# Variants of a minibinder against peptidoglycan-associated lipoprotein

The target is peptidoglycan-associated lipoprotein from Pseudomonadota.

Target sequence: MRRKLATTVVVASAMALAACQSKAPDTLPPQPAGSTPPPDSAGPIPGSQADFLAQMSGRQVIYFDTDRYNIDSADIAALQAQAQWMQQYPNKRATIEGHSDERGTRDYNLALGERRANAAKNYLVSLGVDASRLSTVSYGKERPEALGSDESAWSRNRRAVTITID

Starting binder sequence: DEPELSISAADFGSDEAREQMERKLESFLEEYPDDVDAEDREELRASLERMLADMREDPDVDEMTWVLMFPNGKSVRVTMRRQ

Predicted starting complex, target first:
């Protein structure tokens, strides 16, 4: 579920000779619809947090194994997408929240969350995001994403979340 | 928002940084006497000492923020910044 990138290639393949007639230009627009732009022009403001969430499609969150804070290959793909967005909006700042599952002491989990947030920050910096645009905060185990004392909840809680600042 | 406690230092291993931590903690507890119960004050101090140690041991970290939540439902935001 965390890996949702599929597909764009299929769409980009202009081999779609489908009867869409040419897509080309479409004309452009519009039809009965009156000539107003589609309602999706009322979607997220470019460069807003809502735009970030829409373009990330879940990749604003990276996940970790128990007691670990290393960046793995799935996390790299997510962080690359985050960095690309932040490079498109070079004045935006973000906070990276670090989180853990419920097991262990409060201070252990605060420190673990901090390490997770910093690992994500350092990776974004290595991709070219200015460090001054990124802050970290650790919540330890105090803000679970999922409730429950089992692996299905714990795996959702072991995470770092990037939140852009409007 | 949450009550905040901030410490800024150039050298988190120095006596100056530790003295600042003690003064800031004392002032915080005087200003917010109901937010951290007497039982939890030593826990808050221990967390500050752990943050101070982590800032000392990781010189590449310029800022560290923890949100500590206590059984009475209150929370404290602690930020340490390297000057």
């Amino acid at each position: 579920m965390r890996r949702k990138l599929a597909t764009t290639v299929v769409v980009a393949s202009a081999m779609a000779l489908a009867a869409c007639q040419s897509k080309a230009p479409d004309t452009l627009p519009p039809q009965p619809a009156g000539s107003t732009p589609p309602p999706d022009s009322a979607g997220p403001i470019p460069g807003s947090q809502a735009d970030f969430l829409a373009q990330m499609s879940g990749r604003q969150v990276i996940y970790f194994d128990t007691d670990r804070y290393n960046i793995d290959s799935a996390d790299i793909a997510a962080l690359q997408a985050q960095a690309q967005w932040m490079q498109q909006y070079p004045n935006k700042r973000a906070t990276i929240e670090g989180h853990s599952d419920e097991r262990g002491t409060r201070d252990y989990n605060l420190a673990l969350g901090e390490r997770r947030a910093n690992a994500a920050k350092n990776y974004l910096v290595s991709l070219g995001v200015d460090a001054s645009r990124l802050s970290t905060v650790s919540y330890g185990k105090e803000r679970p994403e999922a409730l429950g004392s089992d692996e299905s909840a714990w795996s959702r809680n072991r995470r770092a979340v990037t939140i852009t600042i409007d | 928002d949450e009550p905040e406690l901030s410490i800024s230092a150039a050298d988190f291993g120095s006596d100056e940084a530790r003295e600042q931590m003690e003064r800031k903690l004392e002032s915080f507890l005087e200003e917010y006497p109901d937010d951290v119960d007497a039982e939890d004050r030593e826990e808050l101090r221990a967390s500050l000492e752990r943050m101070l140690a982590d800032m000392r041991e990781d010189p590449d970290v310029d800022e560290m923020t923890w949100v500590l939540m206590f059984p009475n439902g209150k929370s404290v935001r602690v930020t340490m910044r390297r000057q």

All structures and binding outcomes here are computed, and none has been tested by experiment.

## Round 1: T65->H

The predicted verdict on T65->H is an impaired binder, so the starting design stays. T65, on the binder's second strand, rests against target V137 and shares a backbone hydrogen bond with target S138. With histidine, no reliable binding arrangement emerges. Threonine's small, beta-branched side chain may suit this strand pairing better than a ring.

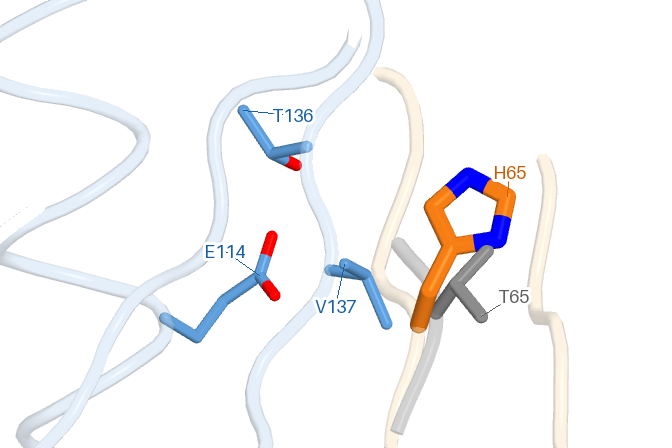
T65->H near target E114, T136 and V137, with the old side chain gray, the new one orange and target residues blue. The close-ups each come from a single predicted structure, whose polar contacts are dashed; the discussion ignores those that don't recur across predictions.

## Round 2: Q20->E

In terms of predicted binding, Q20->E improves on the best design so far and is carried forward. Position 20 lies in the binder's first helix, where neither glutamine nor glutamate keeps hold of the target. The replacement adds a negative charge, but the contacts do not explain the gain.

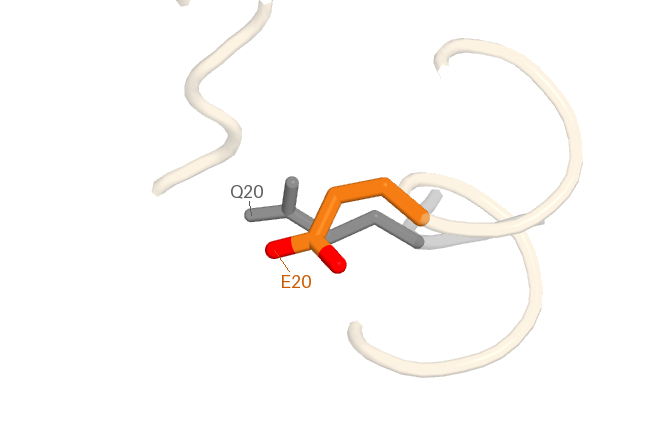
Q20->E, with no target residue close enough to draw.

## Round 3: T65->K

The binder with T65->K is predicted to fall far short of the best design so far. It shifts on the target, and K65 only grazes target S138, losing the backbone hydrogen bond and the packing against target V137. Long, flexible lysine probably supports the strand pairing less well than threonine.

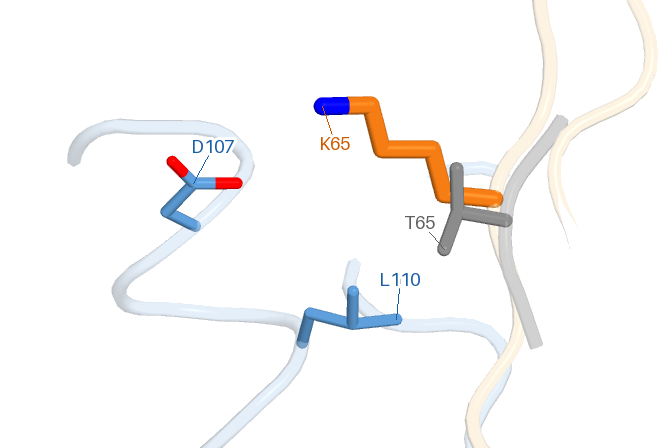
T65->K with target D107 and L110, the old binder laid onto the new pose.

## Round 4: D1->G + W66->M + M69->P

With D1->G + W66->M + M69->P, binding would probably be severely compromised. Binder D1 has no lasting target contact, but on the second strand W66 covers target L110 and A111, while M69 meets target E142 and makes a backbone hydrogen bond to target R106. The variant cannot be placed with confidence. Methionine lacks tryptophan's broad face and proline lacks a backbone NH, so either could contribute.

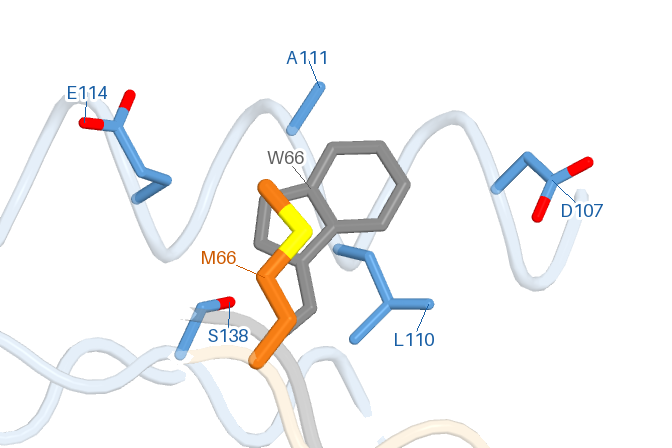
W66->M with target D107, L110, A111, E114 and S138.

## Round 5: T65->I

T65->I is predicted to lower affinity. Isoleucine, also beta-branched, preserves the contact with target V137 and the backbone bond to target S138. Elsewhere, binder W66 gains packing against target E114 and S138, while binder S47 loses its hydrogen bond to target D107. Branching alone seems insufficient, and threonine's smaller size or hydroxyl may matter too.

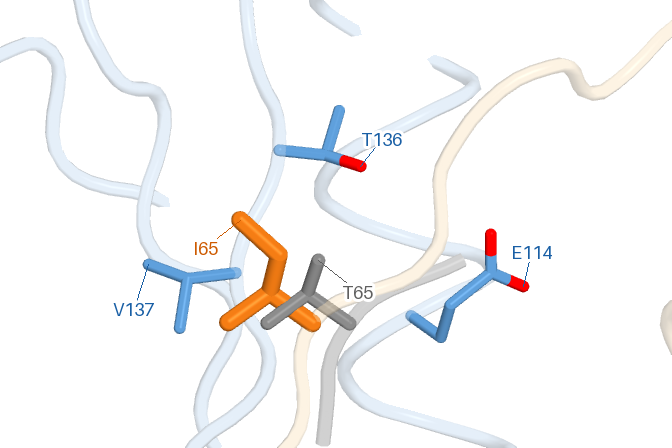
T65->I with target E114, T136 and V137.

## Round 6: S47->V

For S47->V, the predicted verdict is a greatly improved binder, and the replacement is kept. On the binder's second helix, serine's hydrogen bond to target D107 gives way to valine packing against both D107 and L110. Binder R50 also gains contact with target A111, and binder W66 with target E114 and S138. Covering the target's leucine with a nonpolar group appears to be worth more than the lost bond.

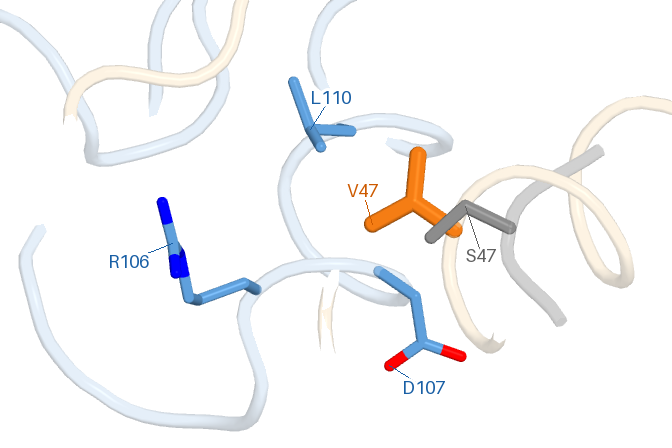
S47->V with target R106, D107 and L110.

## Round 7: M69->T

In modelled binding, M69->T is a step backward from the best design so far. Binder M69 lies against target E142 and makes backbone hydrogen bonds to target R106 and E142. The variant sits differently, with the T69 backbone bonded to target T136 instead. Methionine's reach may help hold this end of the strand in place.

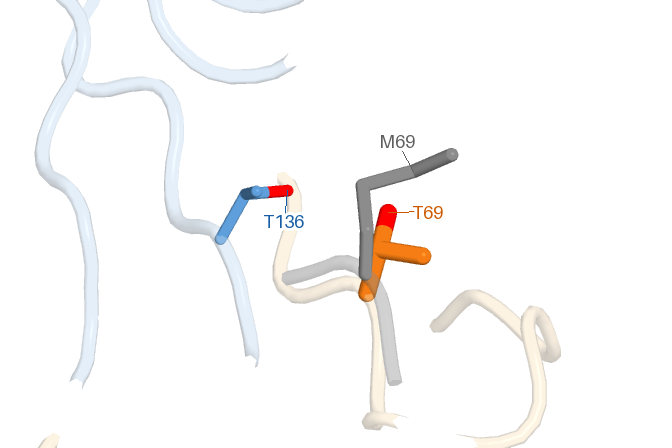
M69->T with target T136, the old binder laid onto the new pose.

## Round 8: P3->L + L52->F + N72->G

The binder with P3->L + L52->F + N72->G is predicted to outbind the best design so far, and all three replacements are carried forward. They lie in the first strand, the second helix and a loop, respectively, without persistent target contact before or after. Binder R50 now reaches target Y108, and binder M69 reaches target R143. The benefit may be indirect, and no single replacement can be credited.

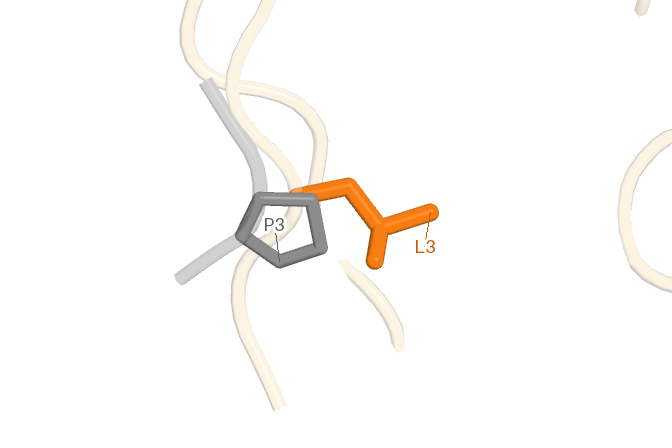
P3->L, with no target residue near enough to show.

## Round 9: E43->W + T65->H + L68->Q

Making E43->W + T65->H + L68->Q is expected to weaken binding greatly. Beforehand, binder E43 on the second helix touches target R106, T65 pairs with the target strand, and L68 on the second strand meets target L110. Afterward, no dependable pose is found. T65->H is unfavorable alone in round 1, and a bulky ring at 43 or a polar group at 68 could add to the cost.

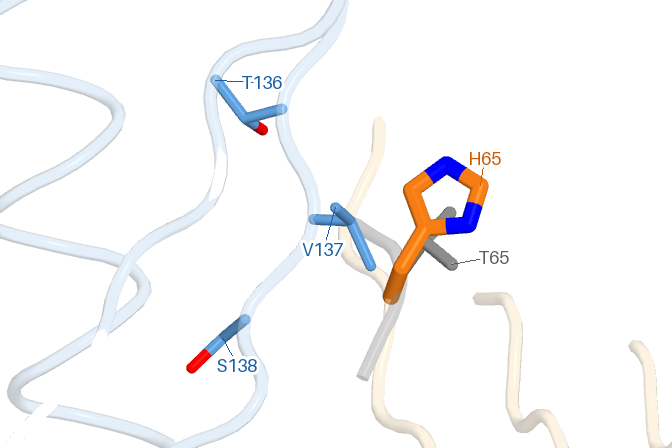
T65->H with target T136, V137 and S138, the variant laid onto the earlier design's pose.

## Round 10: R50->P + T65->I + L68->R

R50->P + T65->I + L68->R is computed to lower affinity sharply. Binder R50 forms a salt bridge with target D107 and lies along target Y108 and A111. Proline loses these contacts and may distort the second helix. Binder I65 keeps the strand pairing, while R68 still touches target L110 but brings positive charge beside target R106. Binder V47 and M69 also lose contacts, and the blame cannot be divided among the replacements.

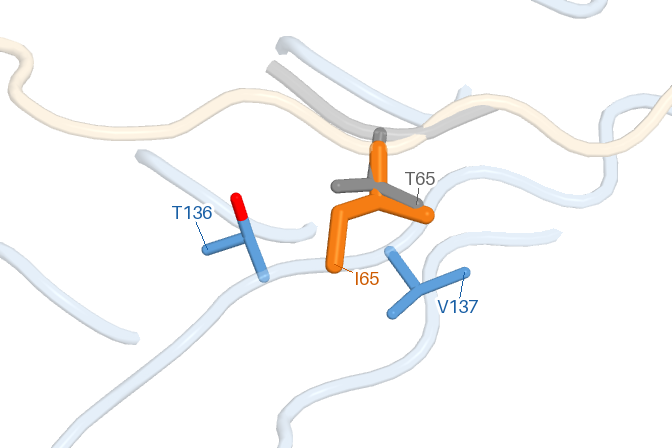
T65->I with target T136 and V137.

## Round 11: R50->Y + M69->H + F70->Y

The computed verdict on R50->Y + M69->H + F70->Y is a much poorer binder. Y50 touches target D107 and A111, without the salt bridge or the contact with target Y108. H69 keeps its backbone bonds but trades target R143 for Y139, and Y70 rests on target R106 as phenylalanine does. Binder E43 gains a salt bridge to R106, and binder L68 gains packing there. The lost charge pair at 50 is a plausible cause, though it is not isolated here.

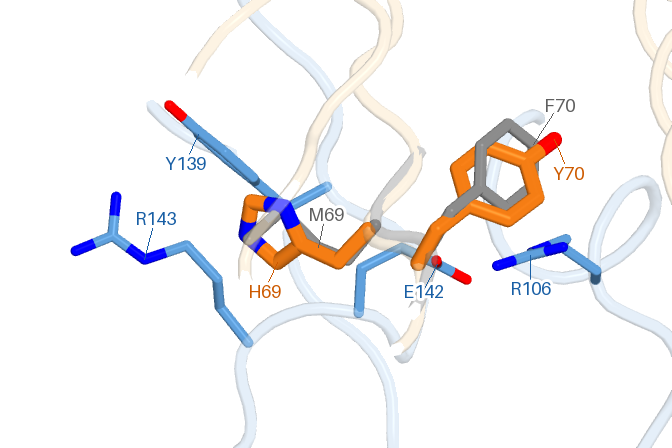
M69->H + F70->Y with target R106, Y139, E142 and R143.

## Round 12: R50->N

For predicted binding, R50->N is a step down from the best design so far. Short, neutral asparagine only brushes target D107, giving up arginine's salt bridge and packing. Binder W66 loses a hydrogen bond to target E114 and binder M69 loses target R143, although binder E43 gains a salt bridge with target R106. Arginine's length and charge both seem useful here.

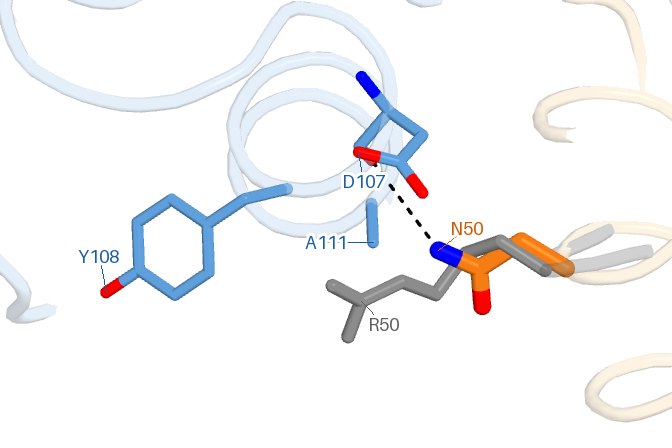
R50->N with target D107, Y108 and A111.

## Round 13: W66->R

The binder with W66->R is predicted to trail the best design so far by a wide margin. Arginine still reaches target L110, A111 and E114, but loses tryptophan's hydrogen bond to E114 and its contact with target S138. Binder M69 also parts from target R143. Despite the nearby negative charge, this partly nonpolar patch seems to prefer a broad aromatic ring.

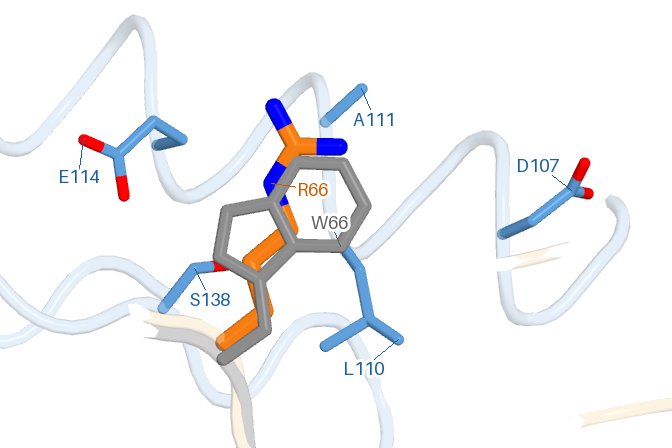
W66->R with target D107, L110, A111, E114 and S138.

## Round 14: A46->L

With A46->L, predicted binding is about unchanged, and the best design so far keeps alanine. From the binder's second helix, either side chain makes only glancing contact with target D107. Leucine's extra bulk apparently finds little to cover.

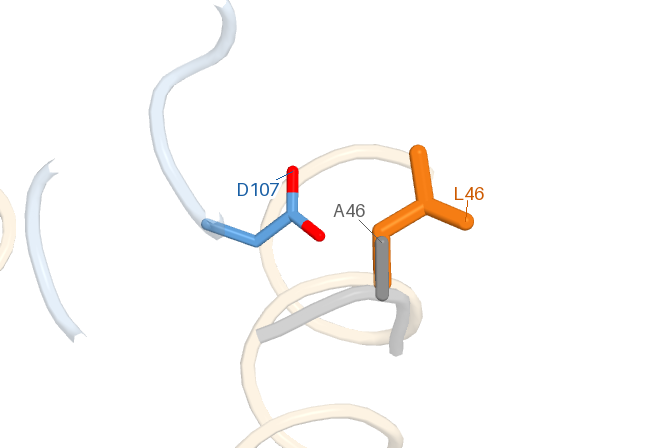
A46->L with target D107.

## Round 15: E43->K

E43->K is modelled as strongly affinity-lowering. Both side chains lie against target R106, but lysine puts a positive charge next to that arginine. Binder R50 also loses target Y108, and binder W66 loses its hydrogen bond to target E114. Repulsion is a likely cause, even though E43 forms no steady salt bridge in the best design so far.

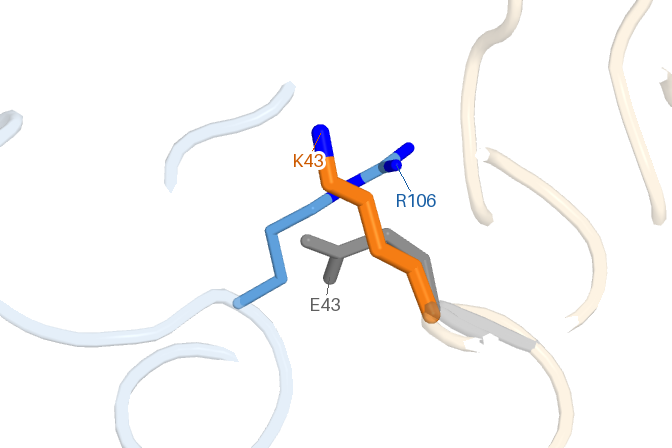
E43->K with target R106, the old binder laid onto the new pose.

## Round 16: L68->K

The predicted verdict on L68->K is a severely impaired binder. Leucine's contact with target L110 disappears and the binder takes another pose. There, K68 touches target S132 and S135, bonds to the S132 backbone and approaches the like charge of target R93. The original site, beside target L110 and near R106, probably tolerates positive charge poorly.

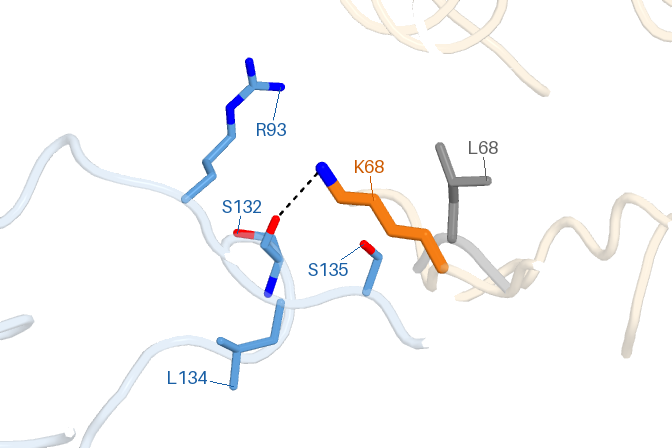
L68->K with target R93, S132, L134 and S135, the old binder laid onto the new pose.

## Round 17: V47->E + M64->G + F70->Y

In expected binding, V47->E + M64->G + F70->Y is a large step backward. Beforehand, binder V47 contacts target D107 and L110, M64 contacts target E114, and F70 contacts target R106. The variant has no convincing placement. Glutamate could repel D107, and glycine removes packing and may loosen the strand, but none of these replacements is tested alone.

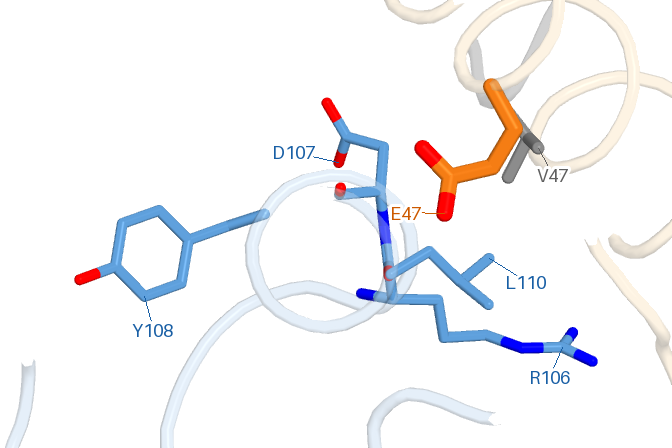
V47->E with target R106, D107, Y108 and L110, the variant laid onto the earlier design's pose.

## P3->L + Q20->E + S47->V + L52->F + N72->G

The best design overall comes from round 8 and carries these five replacements. It is predicted to bind far better than the start, with a confidently modelled interface.

Final binder sequence: DELELSISAADFGSDEAREEMERKLESFLEEYPDDVDAEDREELRAVLERMFADMREDPDVDEMTWVLMFPGGKSVRVTMRRQ

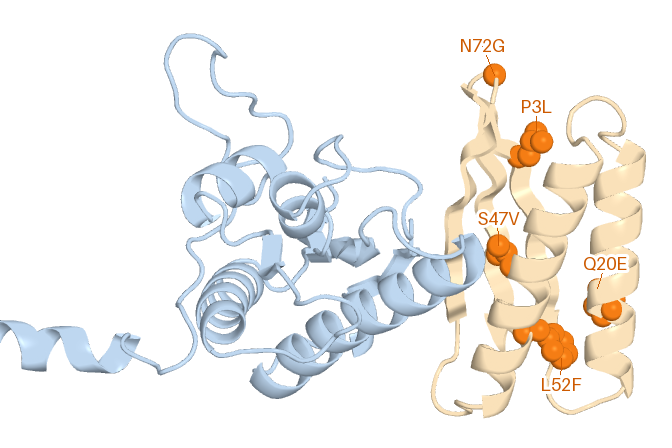
The whole final complex, with the target pale blue, the binder pale orange and side chains that differ from the start as orange spheres.

## What the predictions favor

The predictions favor a binder strand paired with target S138 through the backbones of T65 and V67. Threonine at 65 outranks histidine, lysine and isoleucine. Large, mostly nonpolar binder side chains surround it: M64 against target E114, W66 across target L110, A111, E114 and S138, L68 against target L110, M69 against target E142 and R143, and F70 against target R106. Single replacements support the choices at 66, 68 and 69, while 64 and 70 are less certain.

On the binder's second helix, the models favor a small nonpolar valine at 47 and charges that complement the target helix. E43 sits beside target R106, R50 pairs with target D107, and D54, which is never varied, pairs with target R115. The predictions argue against positive charge at binder positions 43 and 68, against giving up arginine at 50 or tryptophan at 66, and, more tentatively, against proline in either contacting segment.